Designing a minibinder for a Ruminococcus DUF4177 protein

The target is a DUF4177 domain-containing protein from Ruminococcus, possibly just one domain of it. The site spans several strands and the loops joining them.

Target sequence: MKYRYLRFVKGLGGIYYYKNDGVKKAPREAINEMAAQGYRYVGNVPVKTGYYGSLTEYDMIFEKIAD

Starting binder, a helical protein of 94 residues: SLKEIRLKRKVKIAMKKLKKLVKILKKMSSSKAKILLRKVYDFMDYLDQVYEDVEVSDDEMNDFLNSIESLKEDPNLRPLVEELQRIVRMFIGQ

Backbone model:
Amino acid sequence: MKYRYLRFVKGLGGIYYYKNDGVKKAPREAINEMAAQGYRYVGNVPVKTGYYGSLTEYDMIFEKIAD
Amino acid sequence: SLKEIRLKRKVKIAMKKLKKLVKILKKMSSSKAKILLRKVYDFMDYLDQVYEDVEVSDDEMNDFLNSIESLKEDPNLRPLVEELQRIVRMFIGQ
Repeated sequence: MKYRYLRFVKGLGGIYYYKNDGVKKAPREAINEMAAQGYRYVGNVPVKTGYYGSLTEYDMIFEKIAD
Repeated sequence: SLKEIRLKRKVKIAMKKLKKLVKILKKMSSSKAKILLRKVYDFMDYLDQVYEDVEVSDDEMNDFLNSIESLKEDPNLRPLVEELQRIVRMFIGQ
């Protein structure tokens, strides 16, 4: 089983973005793009919390769909 | 680079000032003071990311300044809001 991880960071306005080659992607965009590549969304893993316990970074986990 | 060094220096200075705001705001009990405290924490979280990535967005900074403007209507909060806005403006135009 091969997994892929996409890192999302919280912007100052409270919106999470994935950075890929200088282009910010929203979570929904990442899910759809990965599905088009044959990857199924599995879930999120918290990575970092901020000064009041808010989530500031997380990994989005994808798994390759077997043919 | 010199730009990275200057930015990291600004972040360190701003964090010291923001921590002082946290101490003051933690002693206040109003719901508006709690909102402002949350905004101070939000900016501190952002600066930690800037420190690591060395990336600043003027649009995000201006949006943040606008998001706290109405809190100036509370005379007890106005000087604290003005101080936070002053700190945020340190990062505009970089």

All structures here are computed, and each outcome reflects how a prediction rates the interface, with nothing measured. Each step mutates the parent, the best design so far. Target residues are always labelled as such; all others are the binder's.

1. Q: R38 rests against target Y52, and M44 against target Y51, both from helix 2. What does R38->I + M44->Y do? A: The pair is predicted to be harmless, and the parent stays. I38 has no lasting contact, while Y44 reaches both tyrosines, so gains and losses may cancel.

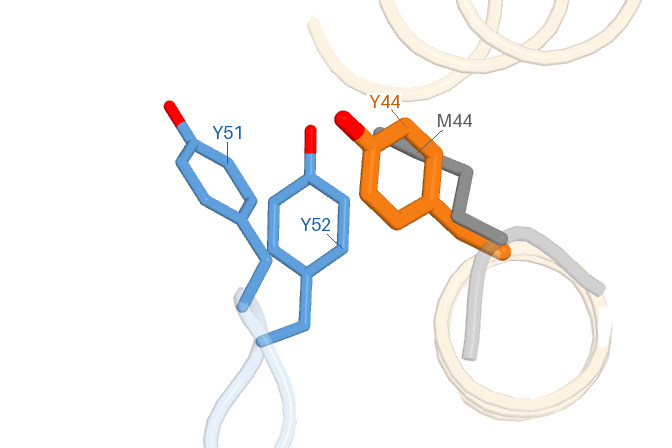
M44->Y beside target Y51 and Y52, with the old side chain gray, the new one orange and target residues blue. Dashes in these pictures mark polar contacts in a single prediction; a bond that most other predictions lack is treated as absent in the text.

2. Q: In helix 2, D45 hydrogen-bonds to the backbone of target Y51 and touches target G50 and T56, while Y46 lies against target L12. How does D45->I + Y46->E fare? A: Computed binding goes down sharply. No reliable pose emerges. Isoleucine cannot make that hydrogen bond and glutamate is a poor partner for leucine, so either could be responsible.

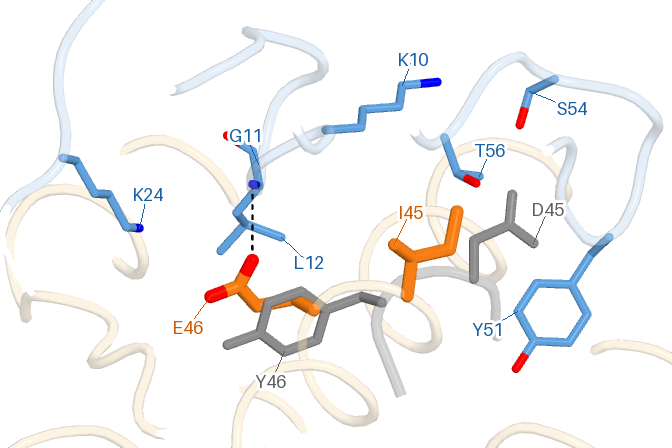
D45->I + Y46->E near target L12, Y51 and T56.

3. Q: R38 touches target Y52, and D42, a turn along the helix, hydrogen-bonds to it. What follows from R38->L + D42->F? A: The calculation disfavors it. Both new residues touch target Y52, and F42 also meets target K10 and G14. The added packing may not repay the loss of the hydrogen bond and of E55's salt bridge to target K19.

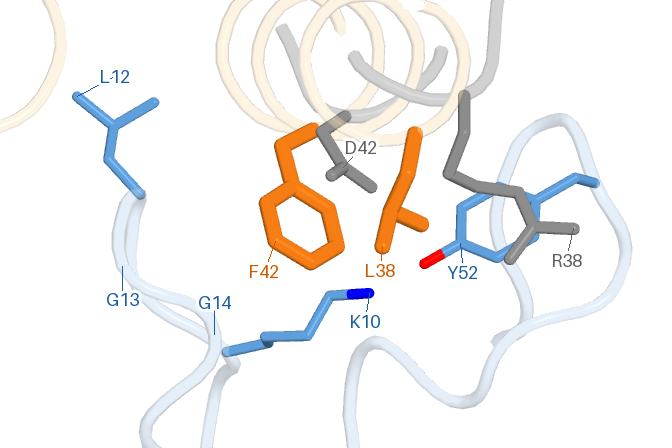
R38->L + D42->F near target K10, G14 and Y52.

4. Q: M44 contacts target Y51; E60, in helix 3, lies against target L12 and hydrogen-bonds to its backbone. What about M44->R + E60->R? A: This is predicted to be very harmful. The binder cannot be placed with confidence. Positive charge may suit one or both positions poorly.

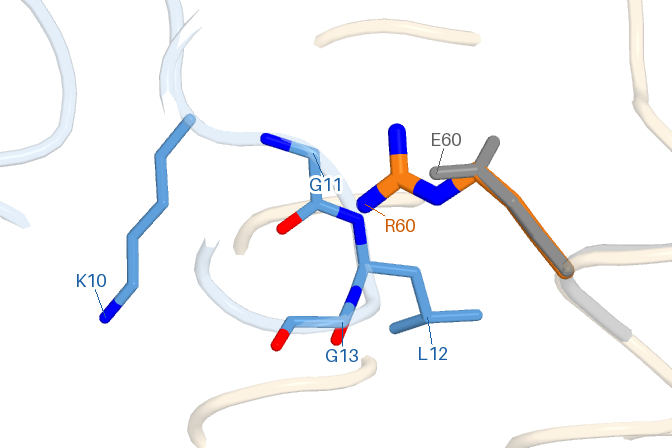
E60->R, overlaid on the parent's pose, near target K10, G11, L12 and G13.

5. Q: K19 and K23, in binder helix 1, make no consistent target contact. Does K19->R + K23->N matter? A: Computed binding is essentially unchanged, and the parent stays. Neither replacement engages the target, which probably explains the tolerance.

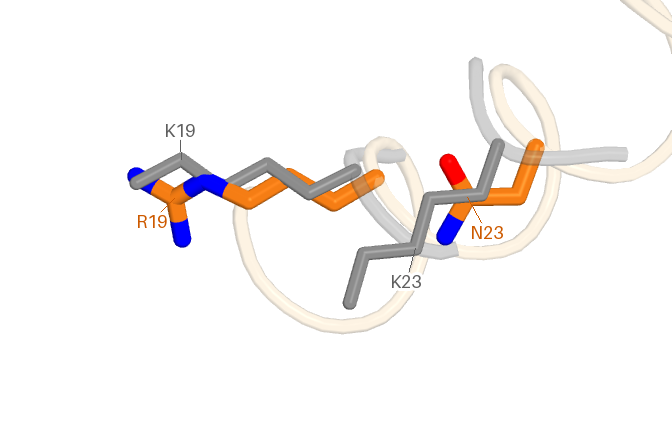
K19->R + K23->N, with no target residue close enough to draw.

6. Q: M44 sits against target Y51. What happens with M44->N alone? A: Computed binding goes down. N44 still touches the ring, but D48 loses its packing and hydrogen bond there. A larger, less polar side chain may hold this tyrosine in place better.

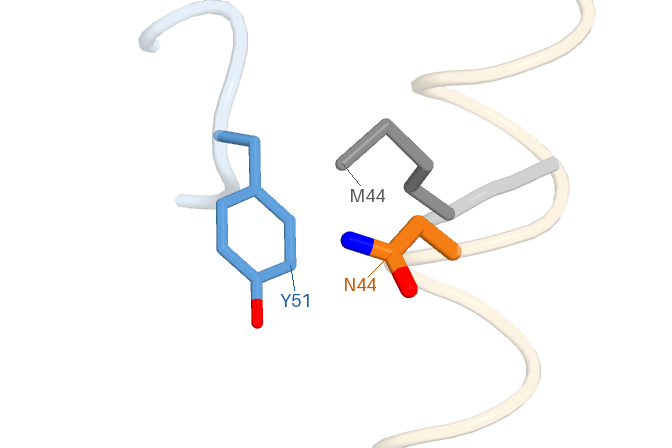
M44->N beside target Y51.

7. Q: R38 meets target Y52, and D45 bonds to the backbone of target Y51. How is R38->L + D45->I judged? A: It is strongly disfavored by the calculation. The pose becomes uncertain. Since L38 allowed a pose in step 3 and I45 also appeared in step 2, suspicion falls on losing D45.

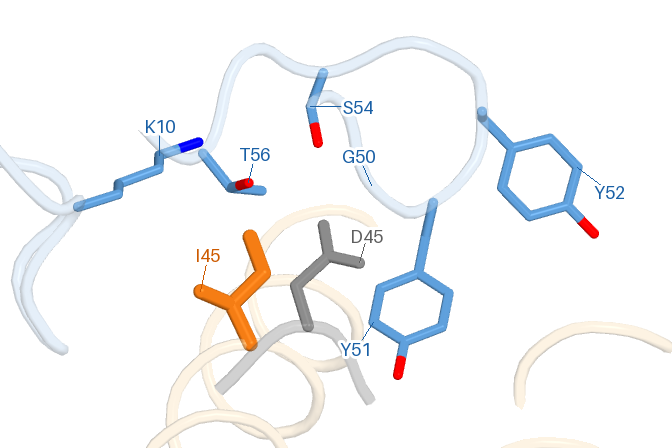
D45->I near target G50, Y51 and T56.

8. Q: In helix 2, Q49 hydrogen-bonds to the backbone of target K10, and E52 pairs with target K48 but sits near the like-charged target E57. What does Q49->R + E52->R do? A: Computed binding goes up, and this becomes the parent. R49 keeps the backbone bond and adds packing against target V9. R52 forms a salt bridge with target E57, though near target K48, and E60 gains a hydrogen bond to target Y17. Extra packing, better charge pairing or both may contribute.

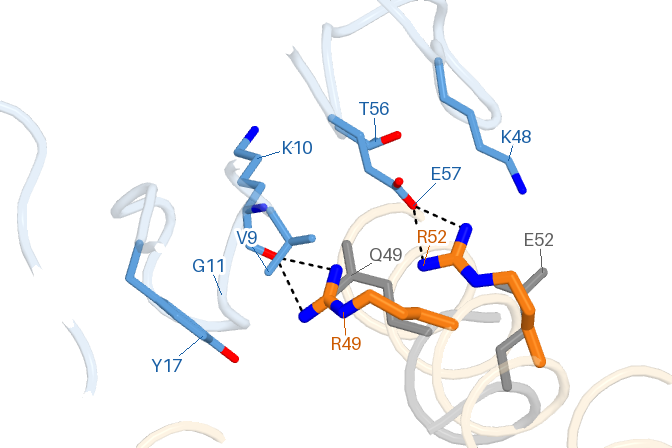
Q49->R + E52->R near target V9, K10, K48 and E57.

9. Q: Earlier in helix 2, K32 has no stable target contact and R38 leans on target Y52. What comes of K32->P + R38->H? A: The mutations are predicted to be harmless but are not kept. P32 makes no steady contact and H38 only grazes the tyrosine, suggesting that this packing matters little.

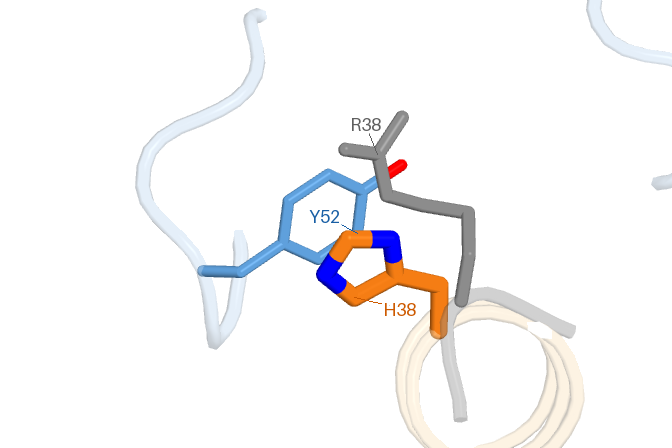
R38->H beside target Y52.

10. Q: R49 engages target V9 and the backbone of target K10, while M61 in helix 3 brushes target L12. How does R49->D + M61->D fare? A: It is disfavored by the calculation. The pose shifts, with D49 pairing with target K48, touching target T56 and approaching the negative target E57; D61 has no steady partner. The new salt bridge may not make up for the arginine's lost contacts.

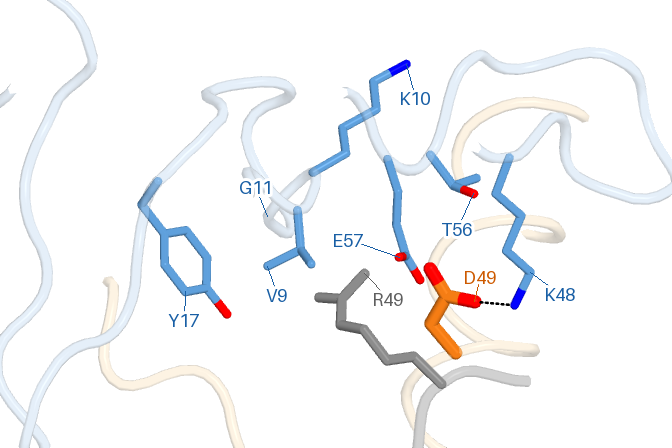
R49->D near target V9, K10, K48, T56 and E57.

11. Q: M15 in helix 1 touches target Y51, whose backbone bonds to D45. What is the effect of M15->V + D45->F? A: Computed binding drops steeply. No dependable pose remains. Phenylalanine lacks the hydrogen-bond acceptor and may crowd the target loop, though V15 could share the blame.

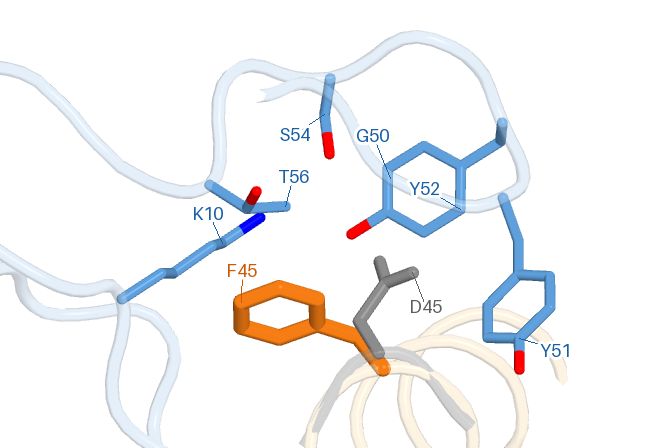
D45->F near target G50, Y51 and T56.

12. Q: D48 in helix 2 both touches and hydrogen-bonds to target Y51. What does D48->F do? A: The mutation is predicted to be harmful. F48 lies against target K48 instead, suggesting that the polar contact with the tyrosine is worth more than this packing.

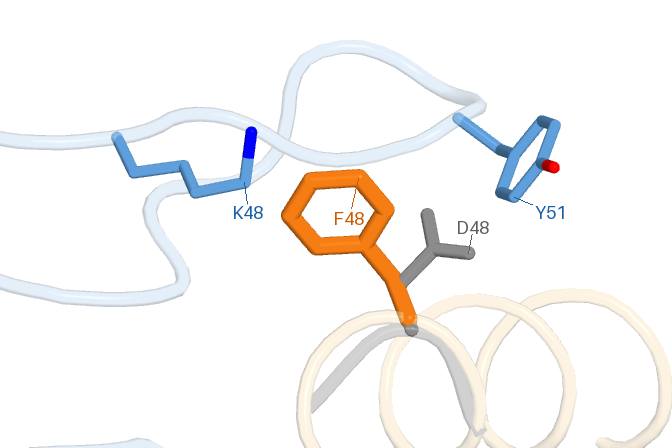
D48->F near target K48 and Y51.

13. Q: Y46 and E60 both touch target L12; E60 also bonds to its backbone and to target Y17, and pairs with target K24. What about Y46->L + E60->L? A: The calculation strongly disfavors it. The binder has no trustworthy placement. Leucine cannot supply E60's polar bonds, a plausible cause, although losing the ring at 46 may also count.

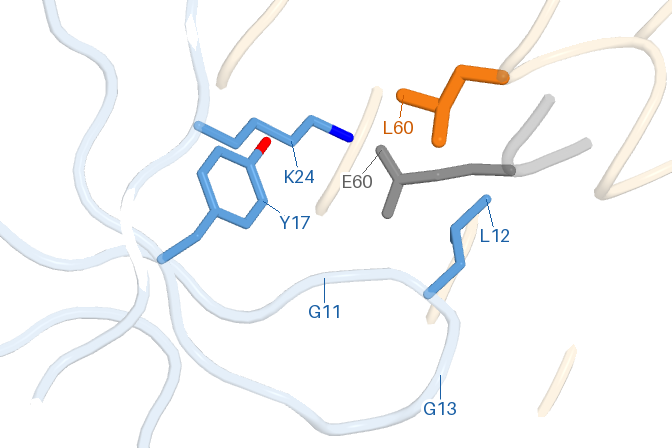
E60->L near target L12, Y17 and K24.

14. Q: S57, in the loop between helices 2 and 3, only brushes target K24. What follows from S57->D? A: It is predicted to be helpful and joins the parent. D57 forms a salt bridge with that lysine, the likely source of the gain. R49 also gains a hydrogen bond to target Y17, and E60 settles against the same ring.

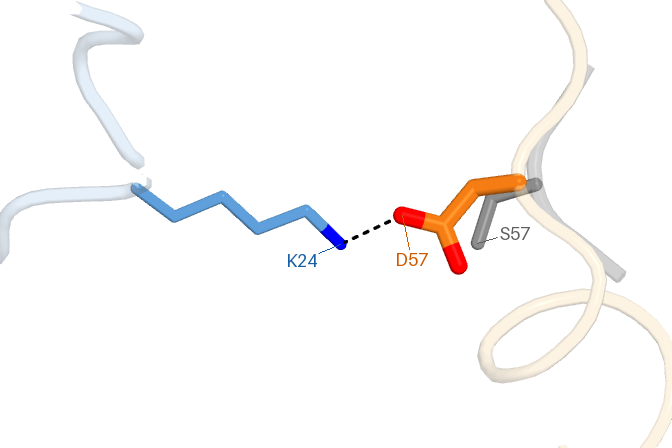
S57->D beside target K24.

15. Q: R49 contacts target V9, K10 and Y17, and E60 contacts target L12, Y17 and K24. How does R49->E + E60->D fare? A: Computed binding falls a long way. E49 merely skims target K48 and T56, and D60 keeps only the salt bridge to target K24. Both backbone bonds vanish, perhaps because glutamate cannot donate a hydrogen bond and aspartate is too short.

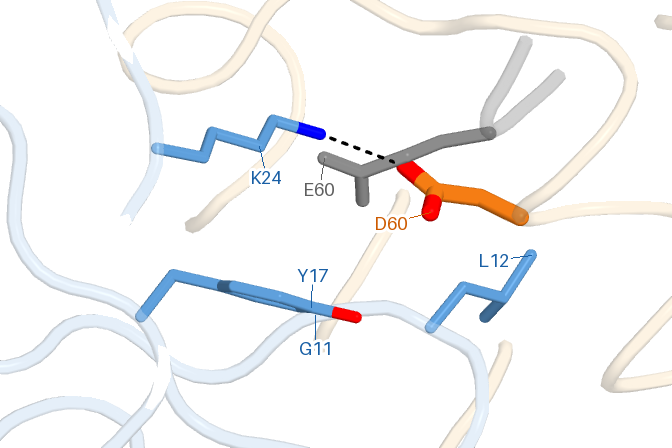
E60->D near target L12, Y17 and K24.

16. Q: Y46 rests on target L12, and R49 touches target V9 while bonding to target K10 and Y17. What does Y46->W + R49->W do? A: This pair is predicted to be very harmful. W46 still meets target L12, and W49 lies against target V9 and Y17. However, R49's hydrogen bonds are gone, as are those from D48 to target Y51 and E60 to target Y17. The bulky rings may disturb the polar fit.

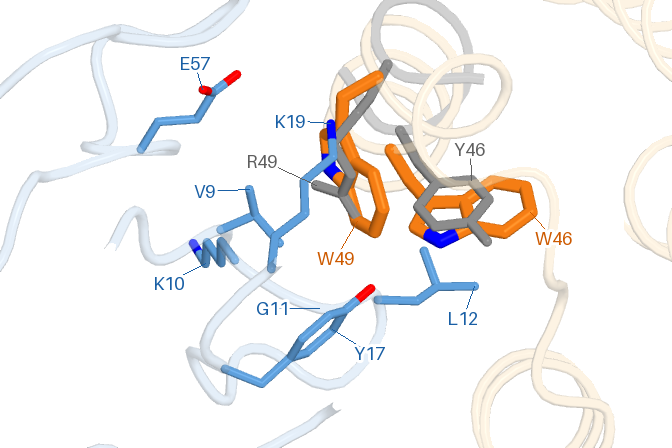
Y46->W + R49->W near target V9, K10, L12 and Y17.

17. Q: In helix 3, D63 has no regular target contact and F64 touches target L12. What comes of D63->T + F64->I? A: The calculation favors the pair, and both mutations are kept. I64 retains the leucine contact and T63 grazes target L12 and G13. Among other shifts, D57 gains a salt bridge to target K19, while R49 loses its bond to target Y17. A smaller hydrophobic residue or one less charge may ease the fit, but the contacts give no clear explanation.

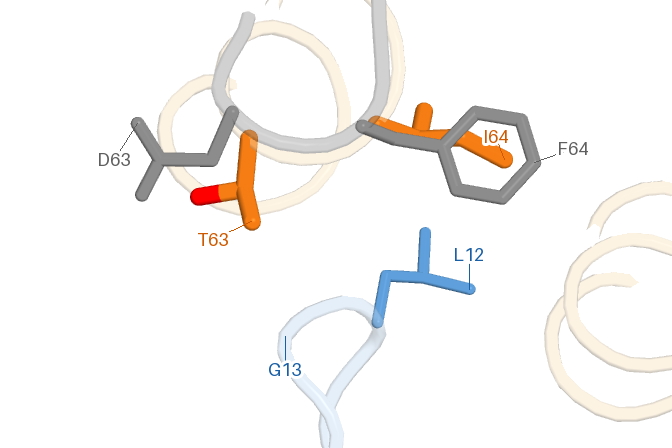
D63->T + F64->I near target L12 and G13.

18. Q: Y46 touches target L12, while E60 bonds to that residue's backbone and meets target Y17 and K24. How is Y46->F + E60->R judged? A: Computed binding goes down greatly. No credible pose is found. As in step 4, arginine at 60 is the suspect, since it would face the positive target K24, but F46 is not tested alone.

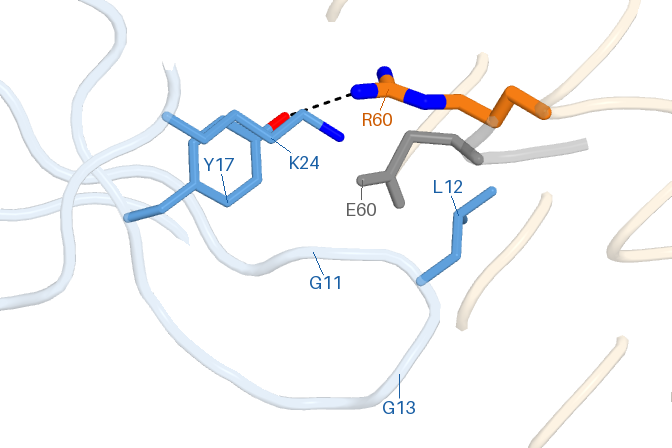
E60->R near target L12, Y17 and K24.

The best design comes from step 17 and carries Q49->R + E52->R + S57->D + D63->T + F64->I. Its computed binding is far better than the starting design's, and its interface is predicted with confidence.

Final sequence: SLKEIRLKRKVKIAMKKLKKLVKILKKMSSSKAKILLRKVYDFMDYLDRVYRDVEVDDDEMNTILNSIESLKEDPNLRPLVEELQRIVRMFIGQ

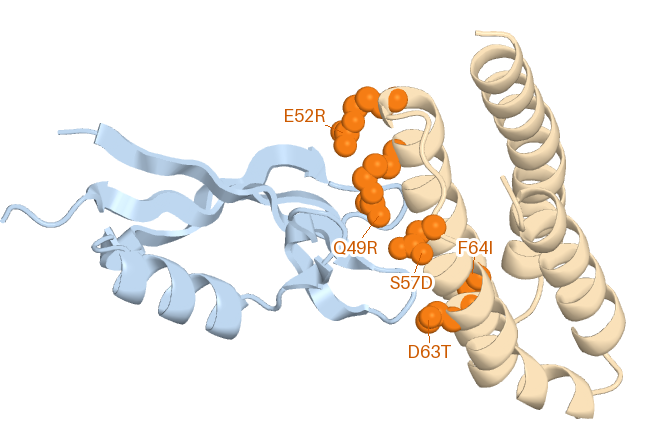
The final complex, with the target pale blue, the binder pale orange and side chains that differ from the start as orange spheres.

The predictions favor a binder that combines hydrogen bonds to the target's backbone with packing around its loops. At target Y51 and Y52, they favor aspartates at 45 and 48, supported by Y41 and a sizeable residue such as methionine or tyrosine at 44. Around target L12, the favored arrangement has F43, Y46 and I64 for packing, with glutamate at 60 reaching the backbone. Along the strands, they favor arginines at 49 and 52, introduced together, facing the target K10 backbone and target E57, and acidic residues at 55 and 57 facing target K19 and K24.

Binder positions 19, 23, 32 and 38 appear tolerant. The predictions argue against asparagine at 44 and phenylalanine at 48. On the less certain evidence of paired mutations, they also discourage hydrophobic replacements at 42 or 45, acids or tryptophan at 49, and replacing Y46 or E60.